# Designing a nanobody against a MerR family regulator

The target, a Bacillaceae MerR family transcriptional regulator (possibly a single domain): MHYYTKSQLAKKCNMPESTLHNRLDDFSEYFSPIEVNNQLYYKERDTYKLRVIQGMRTTKPAHSTSEIRKVLKEINKDFKKLDELEQFLNKIK

The starting nanobody: QVQLVETGGGLVQPGGSLRLSCAASGFTISERWMGWARQVPGKGLEWVSYIRTDGSTEYQDSVKGRFTISRDNAKSTVYLQMNSLKPEDTAVYYCATTGGDSNNPEDFDSWGQGTQVTVSS

Modelled complex:
């Protein structure tokens, strides 16, 4: 499990830092960064959400913000289900 | 107010040992997940170990067998015993805890200020 700064996340997503900043800002309610020693960190799995945002923005025509938000909400629900499964698997170890 | 204060870092030679302490206040440590993460220069923040409310533990593969997480509920303190230290263990080590009702590892939202561990000859 890894956490990344915005700069590191931009590299992982092959995205300019300014673009990444705008994506995180526009969809901030779907990200829960942590603050460690005055530095924000994002989860490694946030790369999937950023790839979806970028992909949906680059279609012709681009998807609306509302459509992207619906997809991000479902992605977060799927991550929660995976976390619950991991907790179950840890209990039966 | 949740506070986490790490101590016990320092300079140690390869093969040496250190014990990190995390003094917690503002909550009951047995009711939350507690963990350690580290910031390696030039890399992101990576999890090292955590201890769940039921006392079960997890370790990153690179530290298994060398590091041990534990807690003392009476002292509100979490420990990381680090043995057989290697230069790649050099990092700032942070203590963290989950939110009050969360059992999700992705919900570590309270963090300490960090303590430097340097493993060098």
């Amino acid at each position: 499990m890894h956490y990344y700064t915005k700069s590191q996340l931009a590299k992982k997503c092959n995205m300019p830092e300014s673009t990444l900043h705008n994506r995180l800002d526009d969809f901030s309610e779907y990200f829960s960064p942590i603050e460690v020693n005055n530095q924000l960190y994002y989860k490694e799995r946030d790369t999937y959400k950023l790839r979806v945002i970028q992909g949906m923005r680059t279609t012709k025509p681009a998807h609306s913000t509302s459509e992207i938000r619906k997809v991000l909400k479902e992605i977060n629900k799927d991550f929660k289900k995976l976390d619950e499964l991991e907790q179950f698997l840890n209990k039966i170890k | 107010q949740v506070q986490l204060v790490e101590t016990g870092g320092g300079l140690v030679q390869p093969g040496g040992s250190l014990r990190l302490s995390c003094a917690a206040s503002g909550f009951t440590i047995s009711e939350r997940w507690m963990g350690w993460a580290r910031q390696v220069p030039g890399k992101g923040l990576e999890w090292v170990s955590y201890i769940r409310t039921d006392g079960s533990t997890e370790y990153q593969d690179s530290v298994k067998g060398r590091f041990t997480i534990s807690r003392d509920n009476a002292k509100s303190t979490v420990y990381l015993q680090m043995n057989s230290l290697k230069p790649e263990d050099t990092a700032v080590y942070y203590c963290a805890t989950t939110g009050g009702d969360s059992n999700n590892p992705e919900d570590f939202d309270s963090w300490g200020q960090g303590t430097q561990v340097t493993v060098s000859s």

The site combines the target's N-terminus and strands with a helical stretch near its C-terminus. Binder framework residues L45, E46 and W47 lie along target M1 to Y3, while binder Y94 and W111 cover target V36. The binder's CDR2 reaches target N90 and K93, and its CDR3 approaches target D83.

Nothing here is measured: all structures and outcomes come from computational prediction. Numbering is sequential along each chain, without an antibody scheme. Swaps always name binder residues, and each candidate is compared with the parent, the best design so far.

## 1. R52Q and N103Y

R52, in CDR2, hydrogen-bonds to target N90, and N103, in CDR3, grazes target Q87. Would ordering this pair give me a better binder?

Result: No, a worse one is predicted. The candidate cannot be placed reliably, and neither swap can be blamed alone.

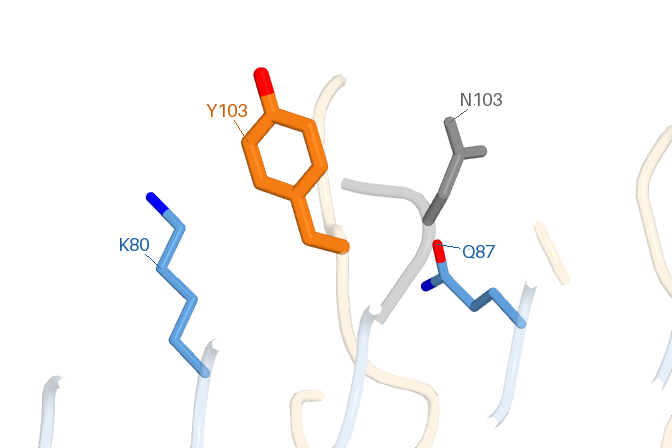
N103Y on the parent's pose near target K80 and Q87, with the old side chain gray, the new one orange and target residues blue. In every panel, a dashed line is a polar contact in that particular model; some don't hold up in repeat predictions, and the text doesn't count them.

## 2. R52P

R52 both rests against target N90 and hydrogen-bonds to it. With proline there, how would the binder fare?

Result: Likely worse than the parent, with no dependable pose. Proline lacks arginine's reach and hydrogen-bond donors, which may explain the loss.

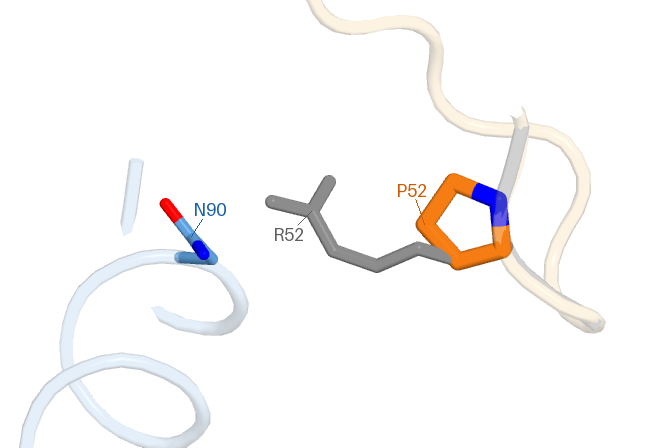
R52P on the parent's pose, with target N90.

## 3. R52Y and E106D

R52 holds target N90, while E106, in CDR3, touches target M1, K43 and R45 near the like-charged D83. Would these swaps make the complex more or less stable?

Result: Much less stable, by prediction, and the pose is uncertain. Aspartate keeps the negative charge with less reach, but its effect cannot be separated from losing arginine.

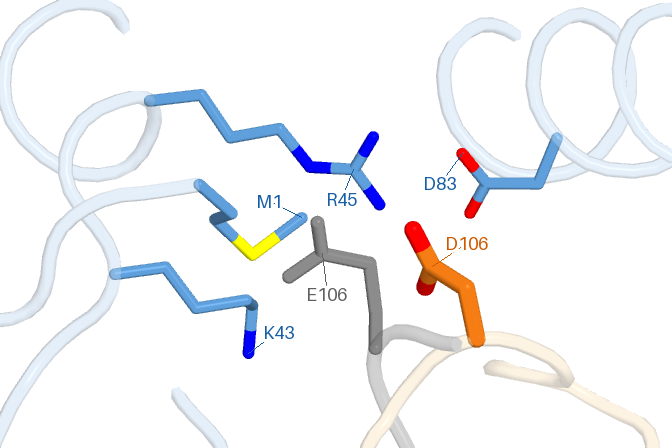
E106D with target M1, K43, R45 and D83.

## 4. E106Y

E106 lies against target M1, K43 and R45, its charge close to target D83. Is the tyrosine candidate worse at binding?

Result: No, it is predicted to be better and becomes the parent. Y106 keeps those packing partners, and its neutral ring probably helps by covering them without repelling D83.

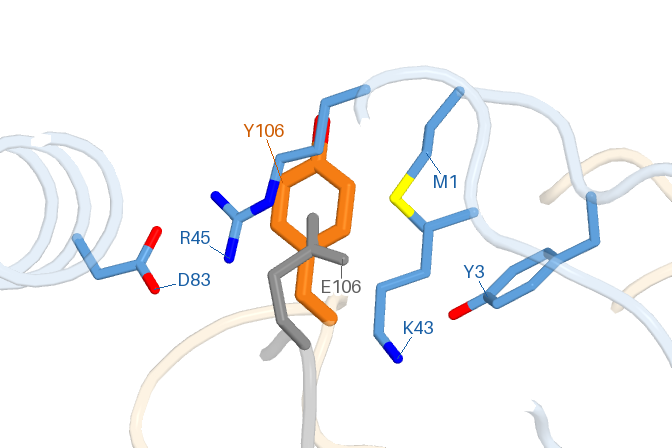
E106Y with target M1, Y3, K43, R45 and D83.

## 5. D101S and N103Y

In CDR3, D101 has no lasting target contact and N103 leans on target Q87. I need a binder at least as good as the parent: does this pair clear that bar?

Result: Yes, it is predicted to surpass it, and both swaps are kept. S101 stays free, while Y103 makes a backbone hydrogen bond to target K80. Binder Y106 moves from target M1 and R45 toward E84 and Q87. The loop may simply sit better, but neither swap earns the credit alone.

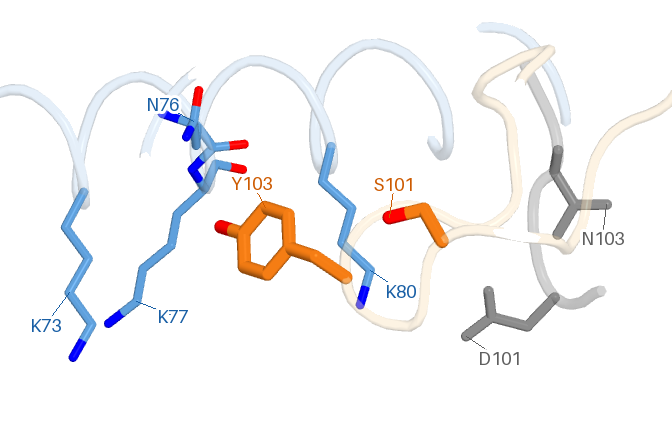
N103Y and D101S, with the old binder laid onto the new pose, near target K73, N76, K77 and K80.

## 6. N104D and Y106R

N104 touches target K80 and hydrogen-bonds to D83. Y106 covers target D83, E84 and Q87, hydrogen-bonding to the last. Would ordering these swaps get me a better binder?

Result: No, a far worse one is expected, with no trustworthy pose. Aspartate could repel target D83 and arginine gives up the ring, so either could be responsible.

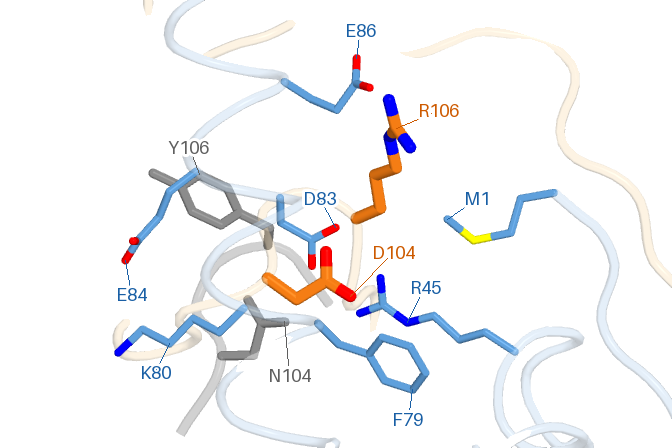
Y106R and N104D on the parent's pose, near target M1, R45, K80, D83, E84 and E86.

## 7. Y106G

Y106 lies across target D83, E84 and Q87. Were the binder to carry glycine instead, how would it compare?

Result: Likely far worse than the parent. G106 only brushes target M1, Y3 and K43, the binder repositions, and its N104 loses the hydrogen bond to target D83. The ring's bulk appears to help seat the loop.

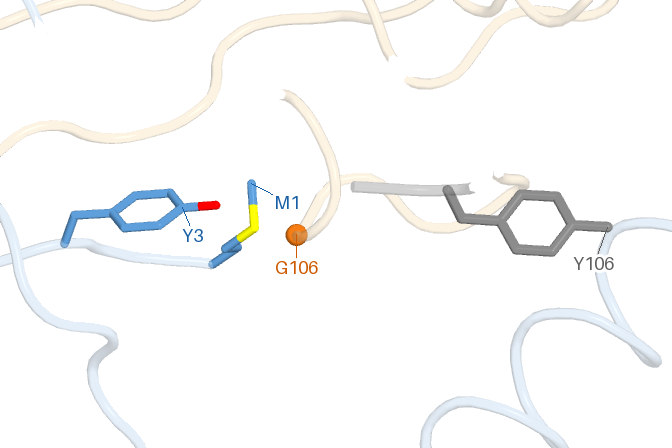
Y106G, with the old binder laid onto the new pose, near target M1 and Y3.

## 8. F108T

F108, late in CDR3, only skims target Y3 and I34. Would threonine there make the complex more or less stable?

Result: Much less stable in the model. T108 skims the same residues, yet the pose changes and binder Y106 leaves target D83. Direct contacts at 108 do not explain this, and phenylalanine may instead support the loop's shape.

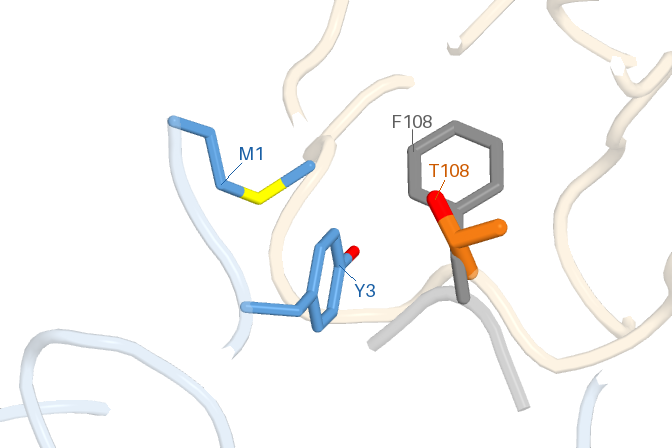
F108T with target M1 and Y3.

## 9. F108W

F108 has only marginal contact with target Y3 and I34. Does a tryptophan candidate bind worse?

Result: Yes, it is predicted to be worse. Contact stays marginal, but the binder shifts, its Y106 trading target D83 for M1 and R45. The penalty is milder than threonine's, suggesting that a larger ring partly substitutes for phenylalanine.

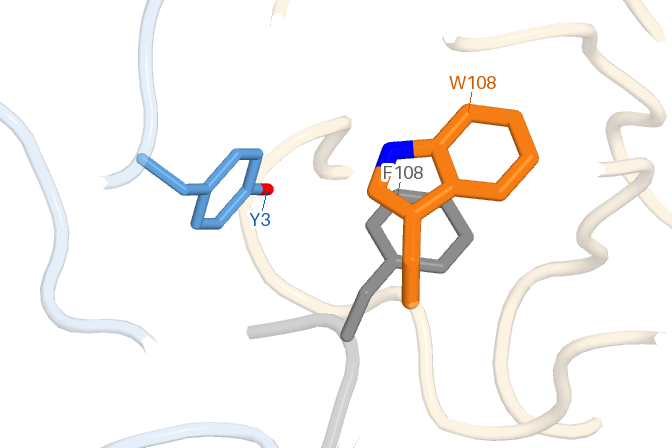
F108W with target Y3.

## 10. S56Q and Y103F

S56, in CDR2, hydrogen-bonds to target N90, and Y103's backbone bonds to target K80. Does this pair at least match the parent?

Result: No, it is predicted to fall far short. In a changed pose, Q56 merely grazes target K93, F103's backbone bonds to target Q87, and binder E58 loses its salt bridge to K93. The longer glutamine or the missing tyrosine hydroxyl could be responsible.

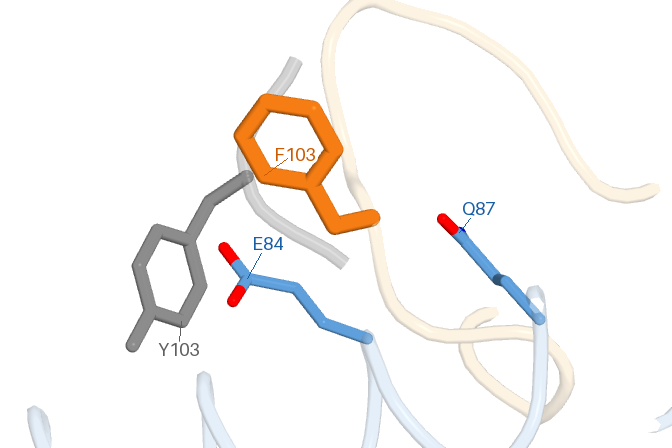
Y103F, with the old binder laid onto the new pose, near target E84 and Q87.

## 11. S56L and F108L

S56 bonds to target N90, while F108 brushes target Y3 and I34. Would ordering leucine at both give me a better binder?

Result: No, the prediction is far worse, and no pose is convincing. Leucine offers neither serine's hydroxyl nor phenylalanine's flat ring, and this pair cannot show which matters.

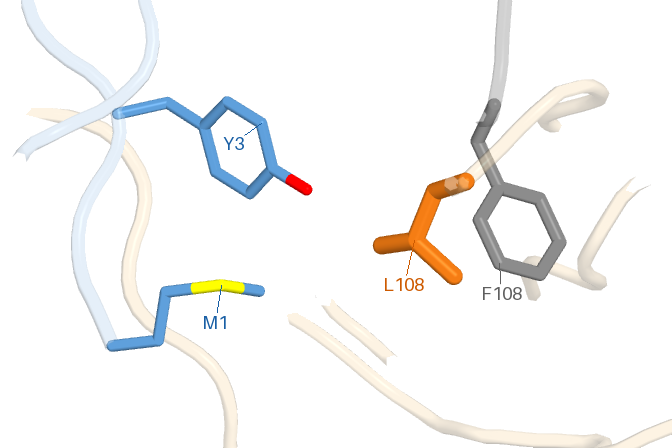
F108L with target M1 and Y3.

## 12. F108L

F108 sits at the fringe of target Y3 and I34. With leucine there and S56 intact, how would the binder fare?

Result: Likely far worse than the parent. L108 remains at the fringe, but the binder moves and its R52 loses the hydrogen bond to target N90. Hydrophobicity alone seems insufficient here, and this swap could account for the previous candidate's loss.

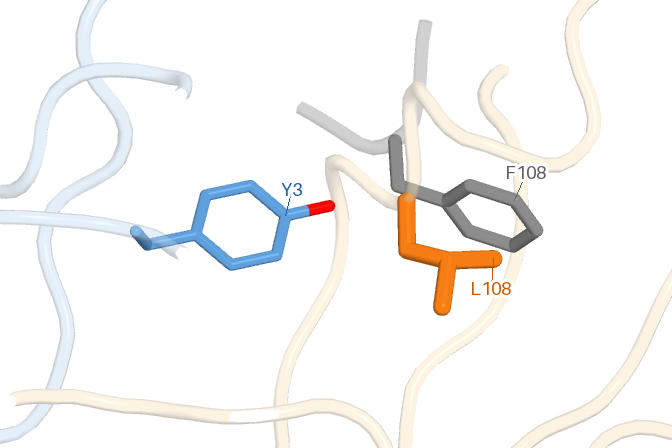
F108L with target Y3.

## 13. S56R and F108I

S56 hydrogen-bonds to target N90, and F108 lightly touches target Y3 and I34. Would these swaps leave the complex more or less stable?

Result: Much less stable, as computed. I108 settles against target Y3 in a shifted pose, but R56 brings positive charge beside target K93, and binder E58's salt bridge disappears. Repulsion and the missing ring may both contribute.

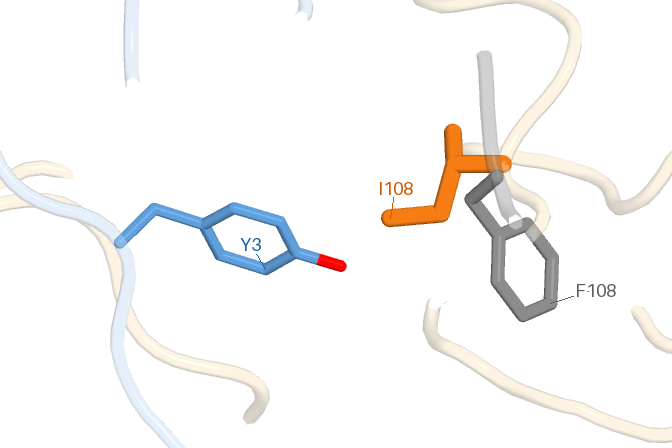
F108I with target Y3.

## 14. R52F

R52 lies against target N90 and hydrogen-bonds to it. Is a phenylalanine candidate worse at binding?

Result: Yes, far worse by prediction. F52 still touches N90 but cannot make the hydrogen bond. Together with the earlier swaps here, this suggests a need for arginine's long reach and polar tip.

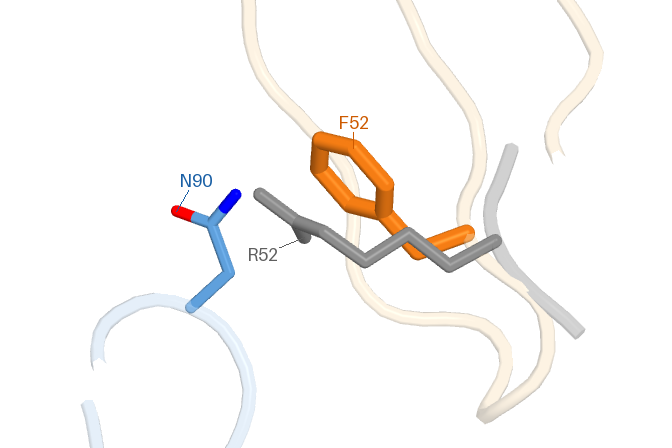
R52F with target N90.

## 15. Y103R

Y103 hydrogen-bonds through its backbone to target K80. If I need to match the parent, does arginine clear the bar?

Result: No, it is expected to fall short. R103 loses that bond and just skims target Q87, while binder N104 also leaves K80. A flexible, positive side chain may sit poorly beside this lysine.

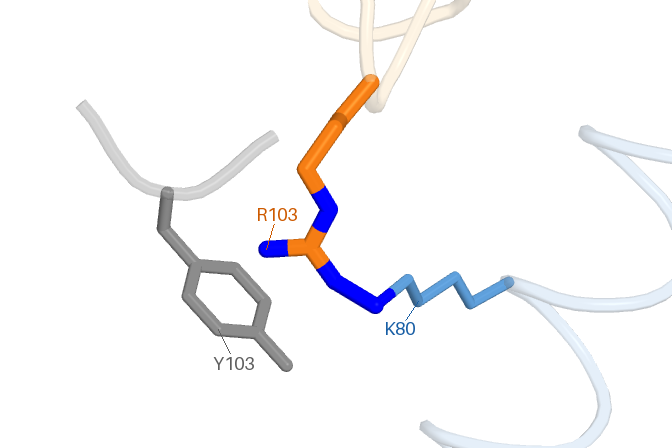
Y103R, with the old binder laid onto the new pose, near target K80.

## 16. S56R and F108G

S56 bonds to target N90, and F108 grazes target Y3 and I34. Would ordering this combination improve my binder?

Result: No, a far worse binder is predicted, with no reliable placement. Glycine would remove any support the ring gives CDR3, and arginine might repel target K93, but their effects are entangled.

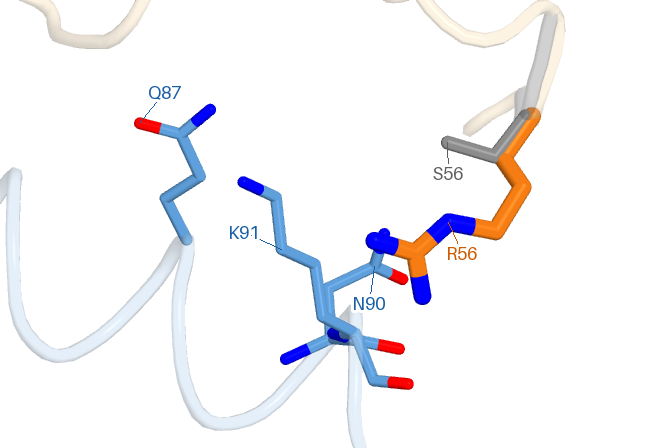
S56R on the parent's pose, near target Q87, N90 and K91.

## 17. W33N

W33, in CDR1, rests against target Q87. Were it asparagine, how would the binder compare?

Result: Likely far worse than the parent. N33 makes no lasting contact, and binder R52 and E58 lose their bonds to target N90 and K93. The broad tryptophan ring may brace CDR2 against that end of the site.

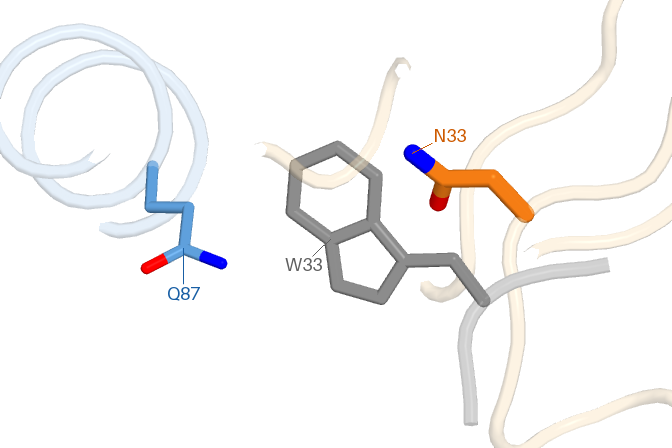
W33N with target Q87.

## 18. P105F

P105, in CDR3, makes only glancing contact with target K80. Would phenylalanine make the complex more or less stable?

Result: Much more stable in the prediction, so this becomes the parent. The binder resettles with F105 against target M1 and Y3, and binder Y103 across target D83, E84 and Q87. The new ring suits methionine and tyrosine neighbours, and removing proline may free the loop to reach both surfaces.

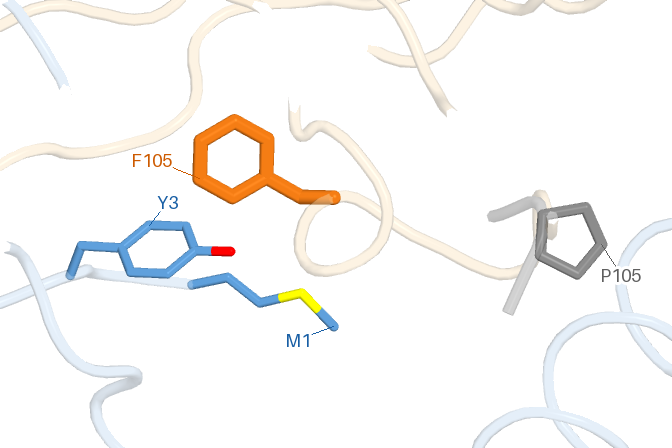
P105F, with the old binder laid onto the new pose, near target M1 and Y3.

## 19. Y106E

Y106 now contacts target M1, Y3, K43 and R45. It hydrogen-bonds to the backbone of target H2 and E44, and through its own backbone to Y3. Does restoring glutamate make binding worse?

Result: Yes, far worse in the model. E106 gains a salt bridge to target R45 but loses those hydrogen bonds, and binder Y103 leaves target D83 and E84. The charge pair apparently cannot replace tyrosine's ring and hydroxyl.

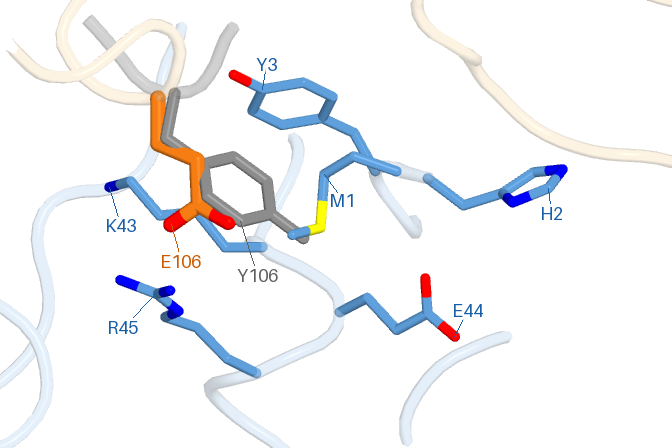
Y106E with target M1, H2, Y3, K43, E44 and R45.

## The best design

Candidate 18 is best overall, carrying D101S, N103Y, P105F and E106Y. It is predicted to bind far better than the start, with a confidently modelled interface.

Its sequence: QVQLVETGGGLVQPGGSLRLSCAASGFTISERWMGWARQVPGKGLEWVSYIRTDGSTEYQDSVKGRFTISRDNAKSTVYLQMNSLKPEDTAVYYCATTGGSSYNFYDFDSWGQGTQVTVSS

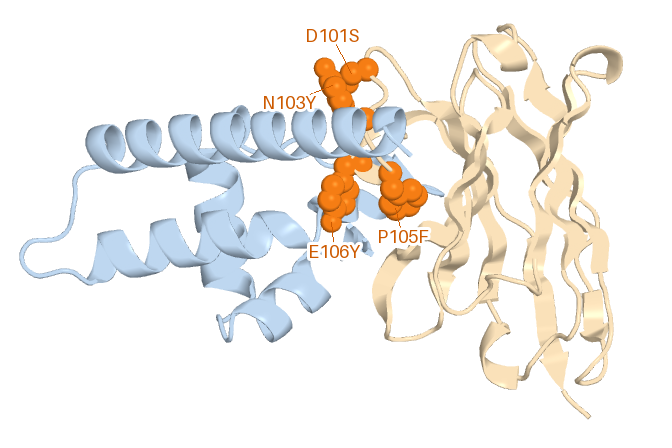
The final complex, with the target pale blue, the binder pale orange and side chains that differ from the start as orange spheres.

## What this target wants

The predictions favor an aromatic CDR3 bridging the target's N-terminus and its C-terminal helical stretch. Binder F105 covers target M1 and Y3, while Y106 adds packing and hydrogen bonds nearby. Binder Y103 lies over target D83, E84 and Q87, and the neutral amide of binder N104 bonds to target D83 and E86.

In CDR2, the models favor a long hydrogen-bond donor, R52, facing target N90, and retain the acidic E58 opposite target K93. Binder framework residues L45 to W47, Y94 and W111 hold the target's N-terminus and strands throughout the path from start to best design, though no swap tests them.

The predictions also favor keeping the rings of binder W33 and F108, probably as structural supports, so sparse target contact does not make a position free to change. They disfavor replacing R52, putting glutamate or glycine at 106, and putting arginine at 103. Larger residues at 56 also look risky, although they appear only alongside other swaps.